The antibody Fv covers a mostly β-strand surface of a bacterial AtuA-like ferredoxin-fold domain-containing protein, together with the loops at its edges. All structures and binding effects here come from computation, not from measurement.

Target: MKKIKLKDIAHGRSGDKGDAANVGIIAYDDKGFEIIKKHLTTERVKKHFEGICLGKVERFEMPNIRALNFLLHNTLGGGGTVSLKHDAQGKTLAAALLRMEIEV

Starting design: VH: EVKLVESGGGLVQPGGSLKLSCAASGITFSDYSMSWVRQTPEKRLEWVAYINSRGNKIYYPDTVKGRFTISRDNAKNSLYLQMSSLRSEDTAMYYCARGSKYDFLGEIMDVWGAGTTVTVSS VL: DIQMTQSPSSLSASLGGKVTITCKASQDDDPPIAWYQHKPGKGPRLLIQYISDLQPDIPSRFTGSGSGRDYSFSISNLEPEDIAIYYCLQGEIPLTFGGGTQLEIK

This is the structural model for those sequences.
Amino acid sequence: MKKIKLKDIAHGRSGDKGDAANVGIIAYDDKGFEIIKKHLTTERVKKHFEGICLGKVERFEMPNIRALNFLLHNTLGGGGTVSLKHDAQGKTLAAALLRMEIEV
Amino acid sequence: EVKLVESGGGLVQPGGSLKLSCAASGITFSDYSMSWVRQTPEKRLEWVAYINSRGNKIYYPDTVKGRFTISRDNAKNSLYLQMSSLRSEDTAMYYCARGSKYDFLGEIMDVWGAGTTVTVSS
Amino acid sequence: DIQMTQSPSSLSASLGGKVTITCKASQDDDPPIAWYQHKPGKGPRLLIQYISDLQPDIPSRFTGSGSGRDYSFSISNLEPEDIAIYYCLQGEIPLTFGGGTQLEIK
């Protein structure tokens, strides 16, 4: 099995949806998109953010741009989430997710 | 059936004040960020205010900062724009716009109202 | 702040033809680009989000592309209902629109 880092096959952006953080992972190509669809489950994302995301994790697919969108409910323990431009924690969440290692 | 309806536009003298309202229906209003965007007589679109879904993050461009105040009442599904110290260059059609569900792709506005006209003239 | 320079400011084209509108960003920050259609008496209509993601109910003859500072929007198989003003938007706050392109069909 070969380990790859998520950042090697995708980039990420973060946003704010009120009481949830919004983390998008956008694959660079079709092969990367198939890899993230298979490996980047809500369970893995929830565990990756253990202690930070206190609520559920939802996943949505955006195949037109080869992206997965995650809503991380009740993130940051009752602190408000903010827009991507002015939310260092939201920006940090995308960067943090991109450090995940995937075995292919 | 998502619908945004602006109201409160009209004719006002320079230095005056006006409050715009936007009524939202067909959505869970509290889930969405909202913006005000205006179209000038020259047909340019200008963003003038943003408020996130909780109402705790608010942004303005420098052209209106200190003169315009965006607010929302999530219990009434309503968005507001209080305008003061109005100038002739504030003359425009003002649109209420809903932020996209996928804000990680930027602050894209996916539903708009039909607008309300503000004319600032002596 | 990222400024968007949109060109051309006006276009005239034949039915069934193809047009291309461009937007150039003032900074090479890969801004999230959207494209809007605006007709009198209505609010703007989102056609394309995030460079190339076509909205539901928008025909596939509308396309978007680009990266870095340079972004393009095209309409093929032009129809009479395509007469409108088209705008790009860069979606990072502070939000900025391109200057608009008036499309006429002759």

Numbering is sequential along each chain. At the start, VH CDR-H3 lies across target strand residues R13 to K17, N22, G24, M62 and N69, while VL meets R13, I26 and the N64–I65 loop. Each trial is compared with the template, the best design so far.

Trial 1 makes the swap VH D103S, and predicted affinity rises. The aspartate in CDR-H3 packs on target G15 and K17 and hydrogen-bonds to N22 and the D16 backbone. Serine gives up the packing but keeps both bonds, and the backbones of VH S103 and F104 gain bonds to N22. A small neutral hydroxyl probably suits a site beside acidic D16. The swap enters the template.

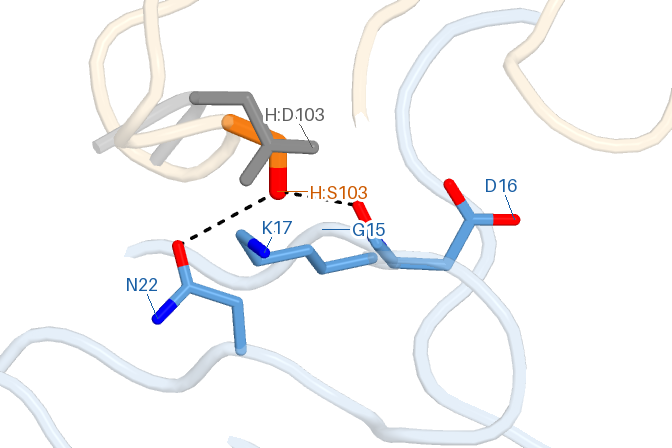
VH D103S near target G15, D16, K17 and N22, with the old side chain gray, the new one orange and target residues blue. Dashes in these pictures mark polar contacts in a single prediction; a bond that most other predictions lack is treated as absent in the text.

With VL D53M, trial 2 is predicted to bind far more weakly. The CDR-L2 aspartate hydrogen-bonds to target N64 and rests against I65. Methionine cannot make that bond, but the variant has no reliable docking position, so the cause stays uncertain.

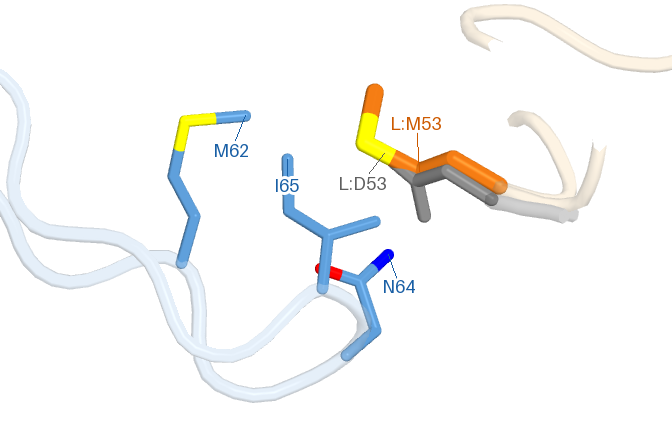
VL D53M beside target M62, N64 and I65.

Trial 3 pairs VH Y32Q with VH R54L, and the modelled interface improves. Position 32 in CDR-H1 has no lasting target contact either way, and leucine in CDR-H2 lies on target G18 as arginine does. Nearby, VH N52 gains a hydrogen bond to D16 and VH S103 packs on G15, while VH Y102 leaves N69. The credit cannot be divided, and both swaps are carried forward.

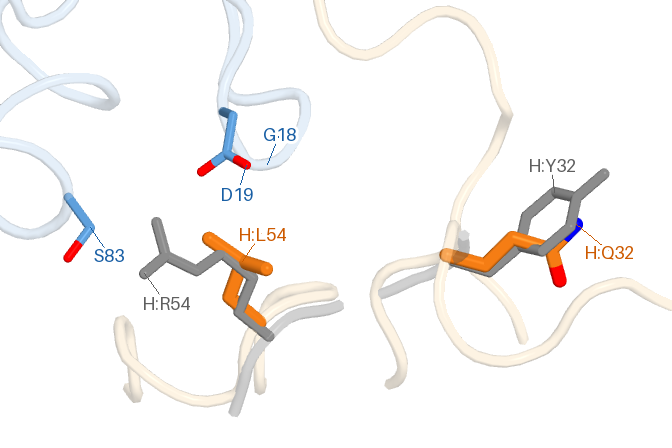
VH R54L and Y32Q, with target G18, D19 and S83.

In trial 4, VL P32M sends computed binding sharply down. Both side chains pack on target R13, and VL D30 even gains a salt bridge to it. The contacts do not explain the drop; proline may be holding CDR-L1 in shape.

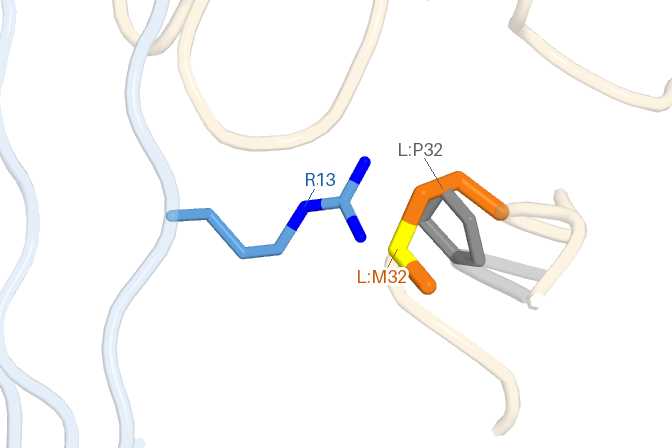
VL P32M next to target R13.

Trial 5 combines VL Y50K and VL E92D, and predicted affinity falls steeply. In the template, the CDR-L2 tyrosine hydrogen-bonds to target H11 and packs on R13, I26 and I65, while the CDR-L3 glutamate forms a salt bridge with R13. The variant's placement is uncertain. Lysine may repel R13, and the shorter aspartate may struggle to reach it.

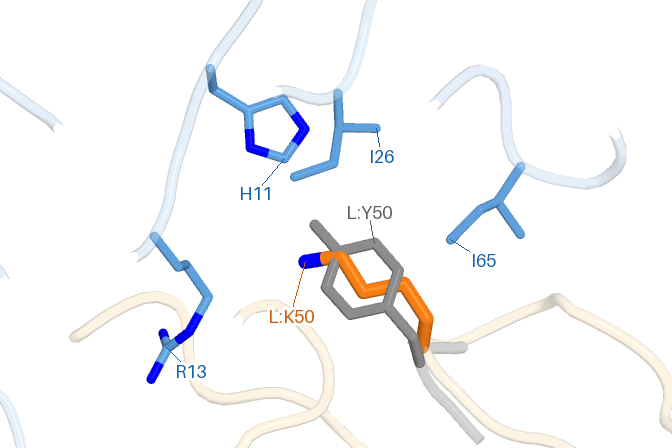
VL Y50K among target H11, R13, I26 and I65.

VH Y102E and VH S103G, in trial 6, are predicted to diminish binding greatly. Glutamate still touches target M62, as tyrosine does, but glycine keeps only the backbone bond to N22, losing G15 and the D16 backbone. VH N52 also lets go of D16, and VH L105 of I65. Removing the hydroxyl or placing a charge against methionine could each be costly.

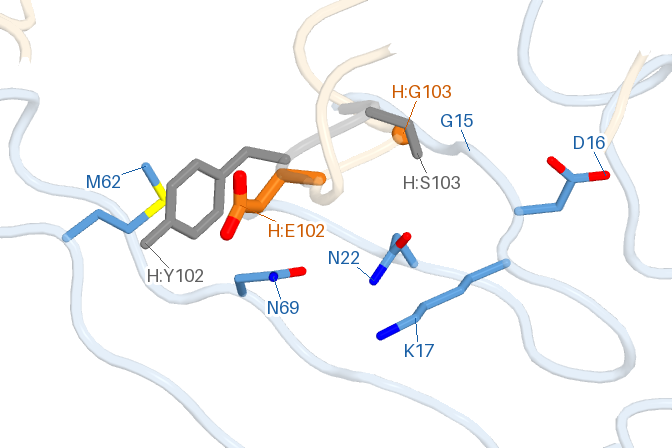
VH S103G and Y102E, with target G15, D16, K17, N22, M62 and N69.

Trial 7 brings VH N52I and VH F104Q, and the modelled interface deteriorates badly. Isoleucine trades the hydrogen bond to target D16 for packing along D16 to G18. F104 lies against R13, S14, N22, G24, I26, M62 and N69, with backbone bonds to R13 and N22. Glutamine keeps the G24 and I26 packing but moves toward A67, bonding to N69 and the L68 backbone as the Fv shifts. The ring may be what holds CDR-H3 in register.

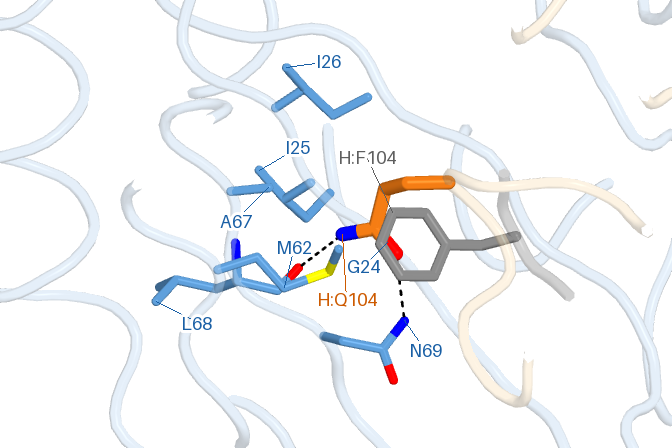
VH F104Q amid target G24, I26, M62, A67, L68 and N69.

For trial 8, VH Y102F with VL Y50D, computed binding goes down a long way, and no dependable complex emerges. The first swap removes only a hydroxyl from the ring on target M62. The second removes the whole ring that meets H11, R13, I26 and I65, making it the likelier cause.

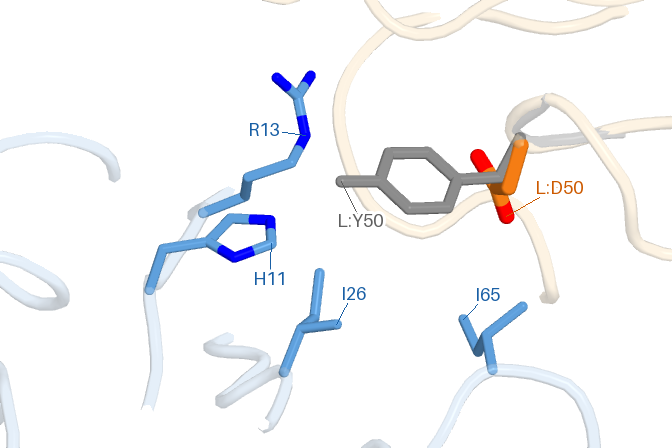
VL Y50D laid onto the template's pose, with target H11, R13, I26 and I65.

Trial 9 joins VH Y102W to VL D53M and is predicted to boost binding greatly. Where tyrosine touches target M62, tryptophan spreads over F60, N69 and L71. Methionine keeps I65 and loses the N64 bond. VH L54 adds D19, while the side-chain bond from VH S103 to N22, the VH L105 contact with I65 and the VL Y50 bond to H11 disappear. Since D53M alone fares poorly in trial 2, the large indole on a hydrophobic patch probably drives the gain, though the template has changed since then. Both swaps are kept.

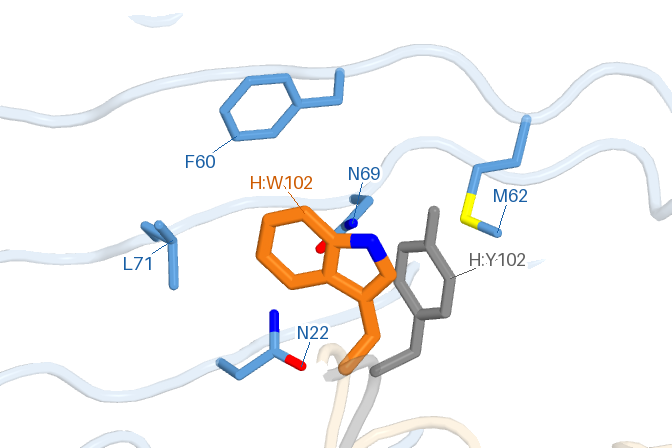
VH Y102W near target N22, F60, M62, N69 and L71.

Predicted affinity falls heavily in trial 10, with VH K57N and VH F104K. The CDR-H2 lysine forms a salt bridge with target D16 that asparagine cannot replace, and the other swap puts a positive charge at the ring's site beside R13. Either could matter, as the variant finds no convincing fit.

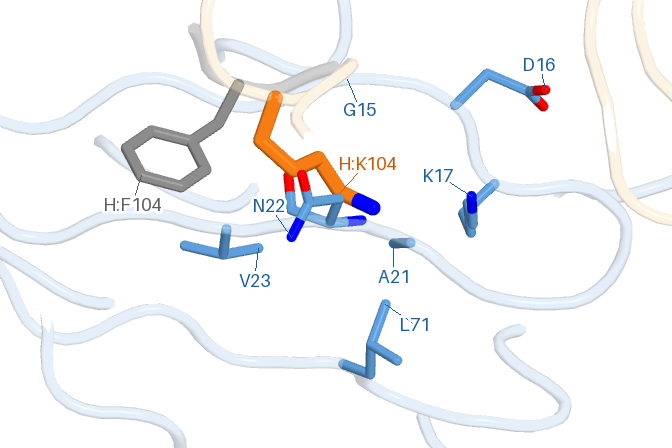
VH F104K laid onto the template's pose, with target G15, D16, K17, N22 and L71.

Trial 11 carries VH L54K and VH W102Q and is predicted to bind much more weakly. Lysine only grazes target G18 and D19, where leucine packs. Glutamine retreats to M62, leaving F60, N69 and L71. Regained contacts, including VH S103 with N22 and VH L105 with I65, apparently cannot offset the lost nonpolar packing.

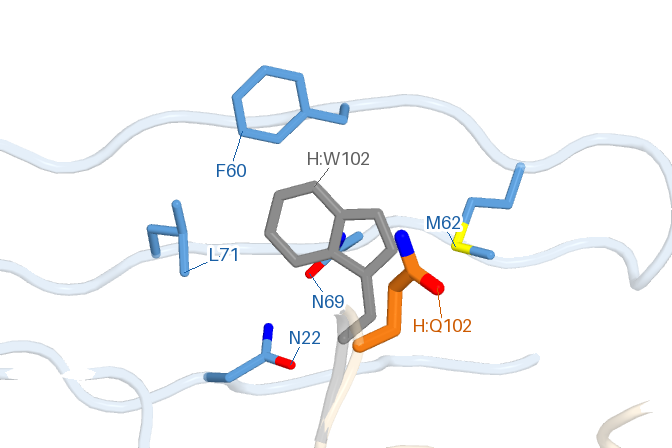
VH W102Q beside target N22, F60, M62, N69 and L71.

With VH W102R and VH F104Q in trial 12, the modelled interface deteriorates severely. The variant cannot be placed with confidence, plausibly because both rings, one on target F60 and L71 and the other over G24 and I26, give way to polar side chains.

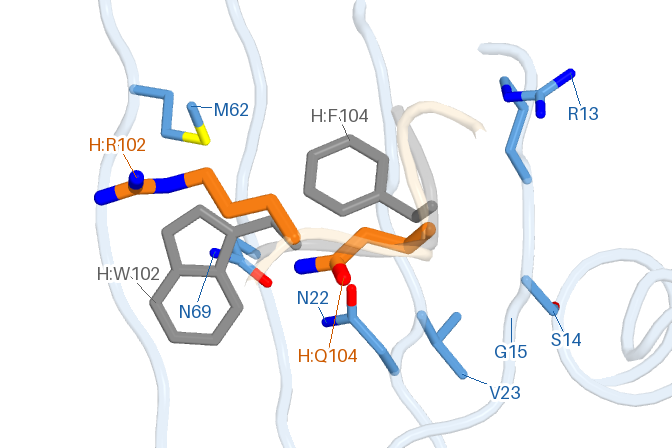
VH F104Q and W102R laid onto the template's pose, with target R13, S14, N22, M62 and N69.

Trial 13 swaps VH L54S and VL E92R, and computed binding drops steeply. Serine loses target G18 and D19, and VH N52 loses its bond to D16. Arginine replaces the salt bridge to R13 with a like charge that merely brushes R13 and Q89. VL D30 picks up a salt bridge and backbone bond to R13, evidently too little to compensate.

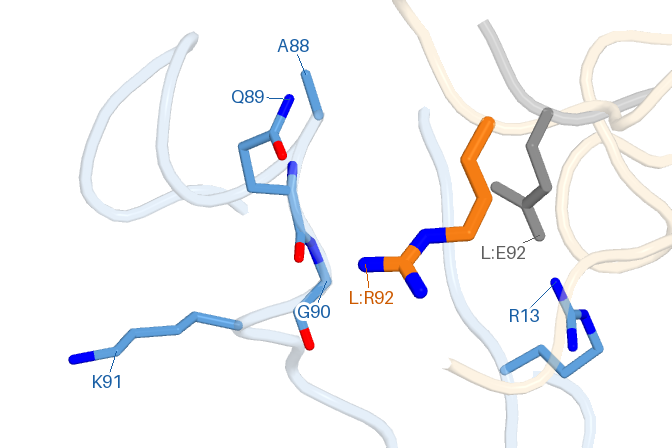
VL E92R near target R13, A88, Q89, G90 and K91.

VH L54Y and VH S103T make trial 14, which is predicted to bind more weakly. Tyrosine keeps leucine's contacts with target G18 and D19. Threonine keeps serine's contacts and adds packing on D16, and VL Y50 regains I26. The contacts offer no clear reason, though extra bulk may fit poorly.

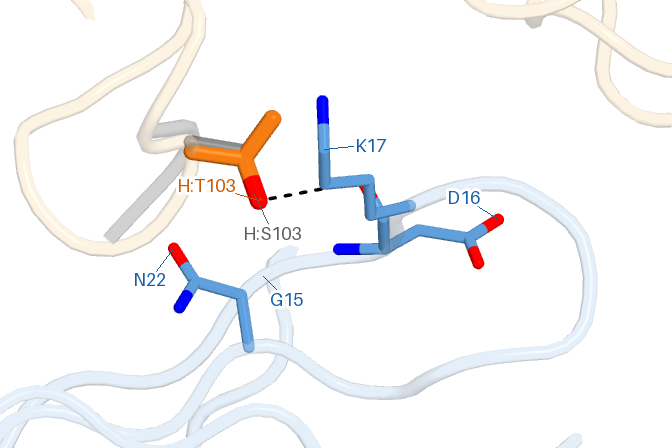
VH S103T beside target G15, D16, K17 and N22.

In trial 15, VH S103D and VL M53Y are predicted to diminish binding sharply, and the docking position becomes unreliable. Aspartate returns a negative charge beside target D16, reversing trial 1, while tyrosine puts a bulkier ring where methionine meets I65. Their effects cannot be separated.

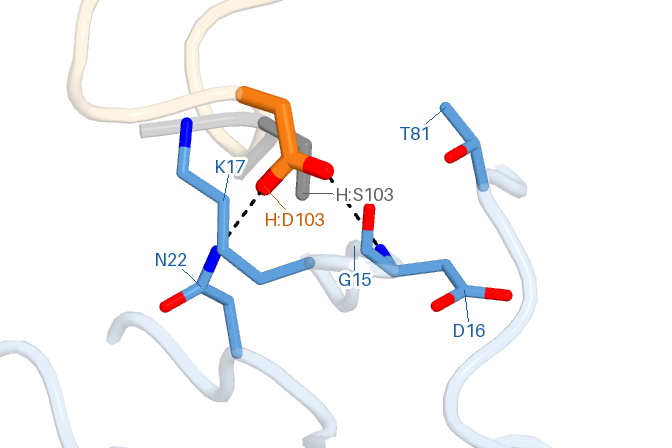
VH S103D with target G15, D16, K17, N22 and T81.

Trial 16 makes VL D30P, and predicted affinity is essentially unchanged. The CDR-L1 aspartate only skims target R13, proline makes no lasting contact, and VH F104 loses its touch on S14. The position seems peripheral, and the template stays.

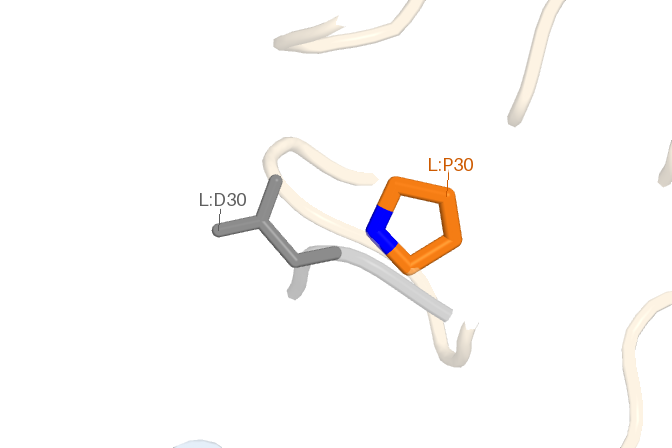
VL D30P, with no target residue close enough to be drawn.

The best design is that of trial 9, carrying VH Y32Q, R54L, Y102W and D103S with VL D53M. It is predicted to bind far more tightly than the start, through a confidently modelled interface.

Final design: VH: EVKLVESGGGLVQPGGSLKLSCAASGITFSDQSMSWVRQTPEKRLEWVAYINSLGNKIYYPDTVKGRFTISRDNAKNSLYLQMSSLRSEDTAMYYCARGSKWSFLGEIMDVWGAGTTVTVSS VL: DIQMTQSPSSLSASLGGKVTITCKASQDDDPPIAWYQHKPGKGPRLLIQYISMLQPDIPSRFTGSGSGRDYSFSISNLEPEDIAIYYCLQGEIPLTFGGGTQLEIK

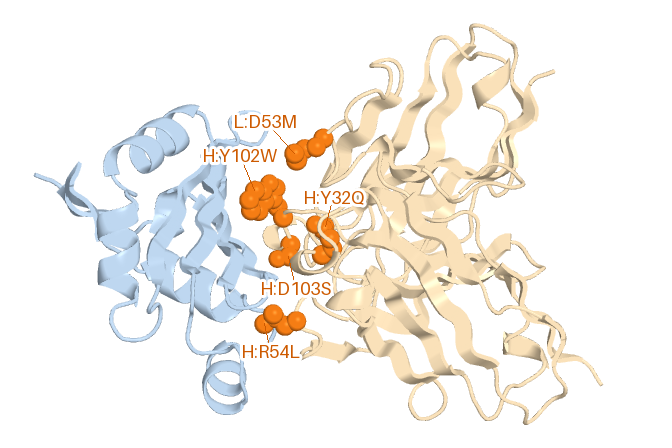
The final complex, target pale blue and binder pale orange, with side chains that differ from the start as orange spheres.

The predictions favor a CDR-H3 with two rings flanking a small hydroxyl: VH W102 on target F60, N69 and L71, VH F104 across the strands around G24, and VH S103 bonded to the D16 backbone. In CDR-H2 they favor VH N52 and K57 as polar partners for D16, with L54 on the G18–D19 loop. On the VL side, P32, Y50 and acidic E92 surround target R13, while M53 on I65 is supported only alongside VH W102.

Many of these preferences rest on paired swaps and remain inferences. With that caution, the predictions argue against polar or charged replacements for the rings, an acid at VH 103, new positive charges near target R13, and giving up the proline at VL 32.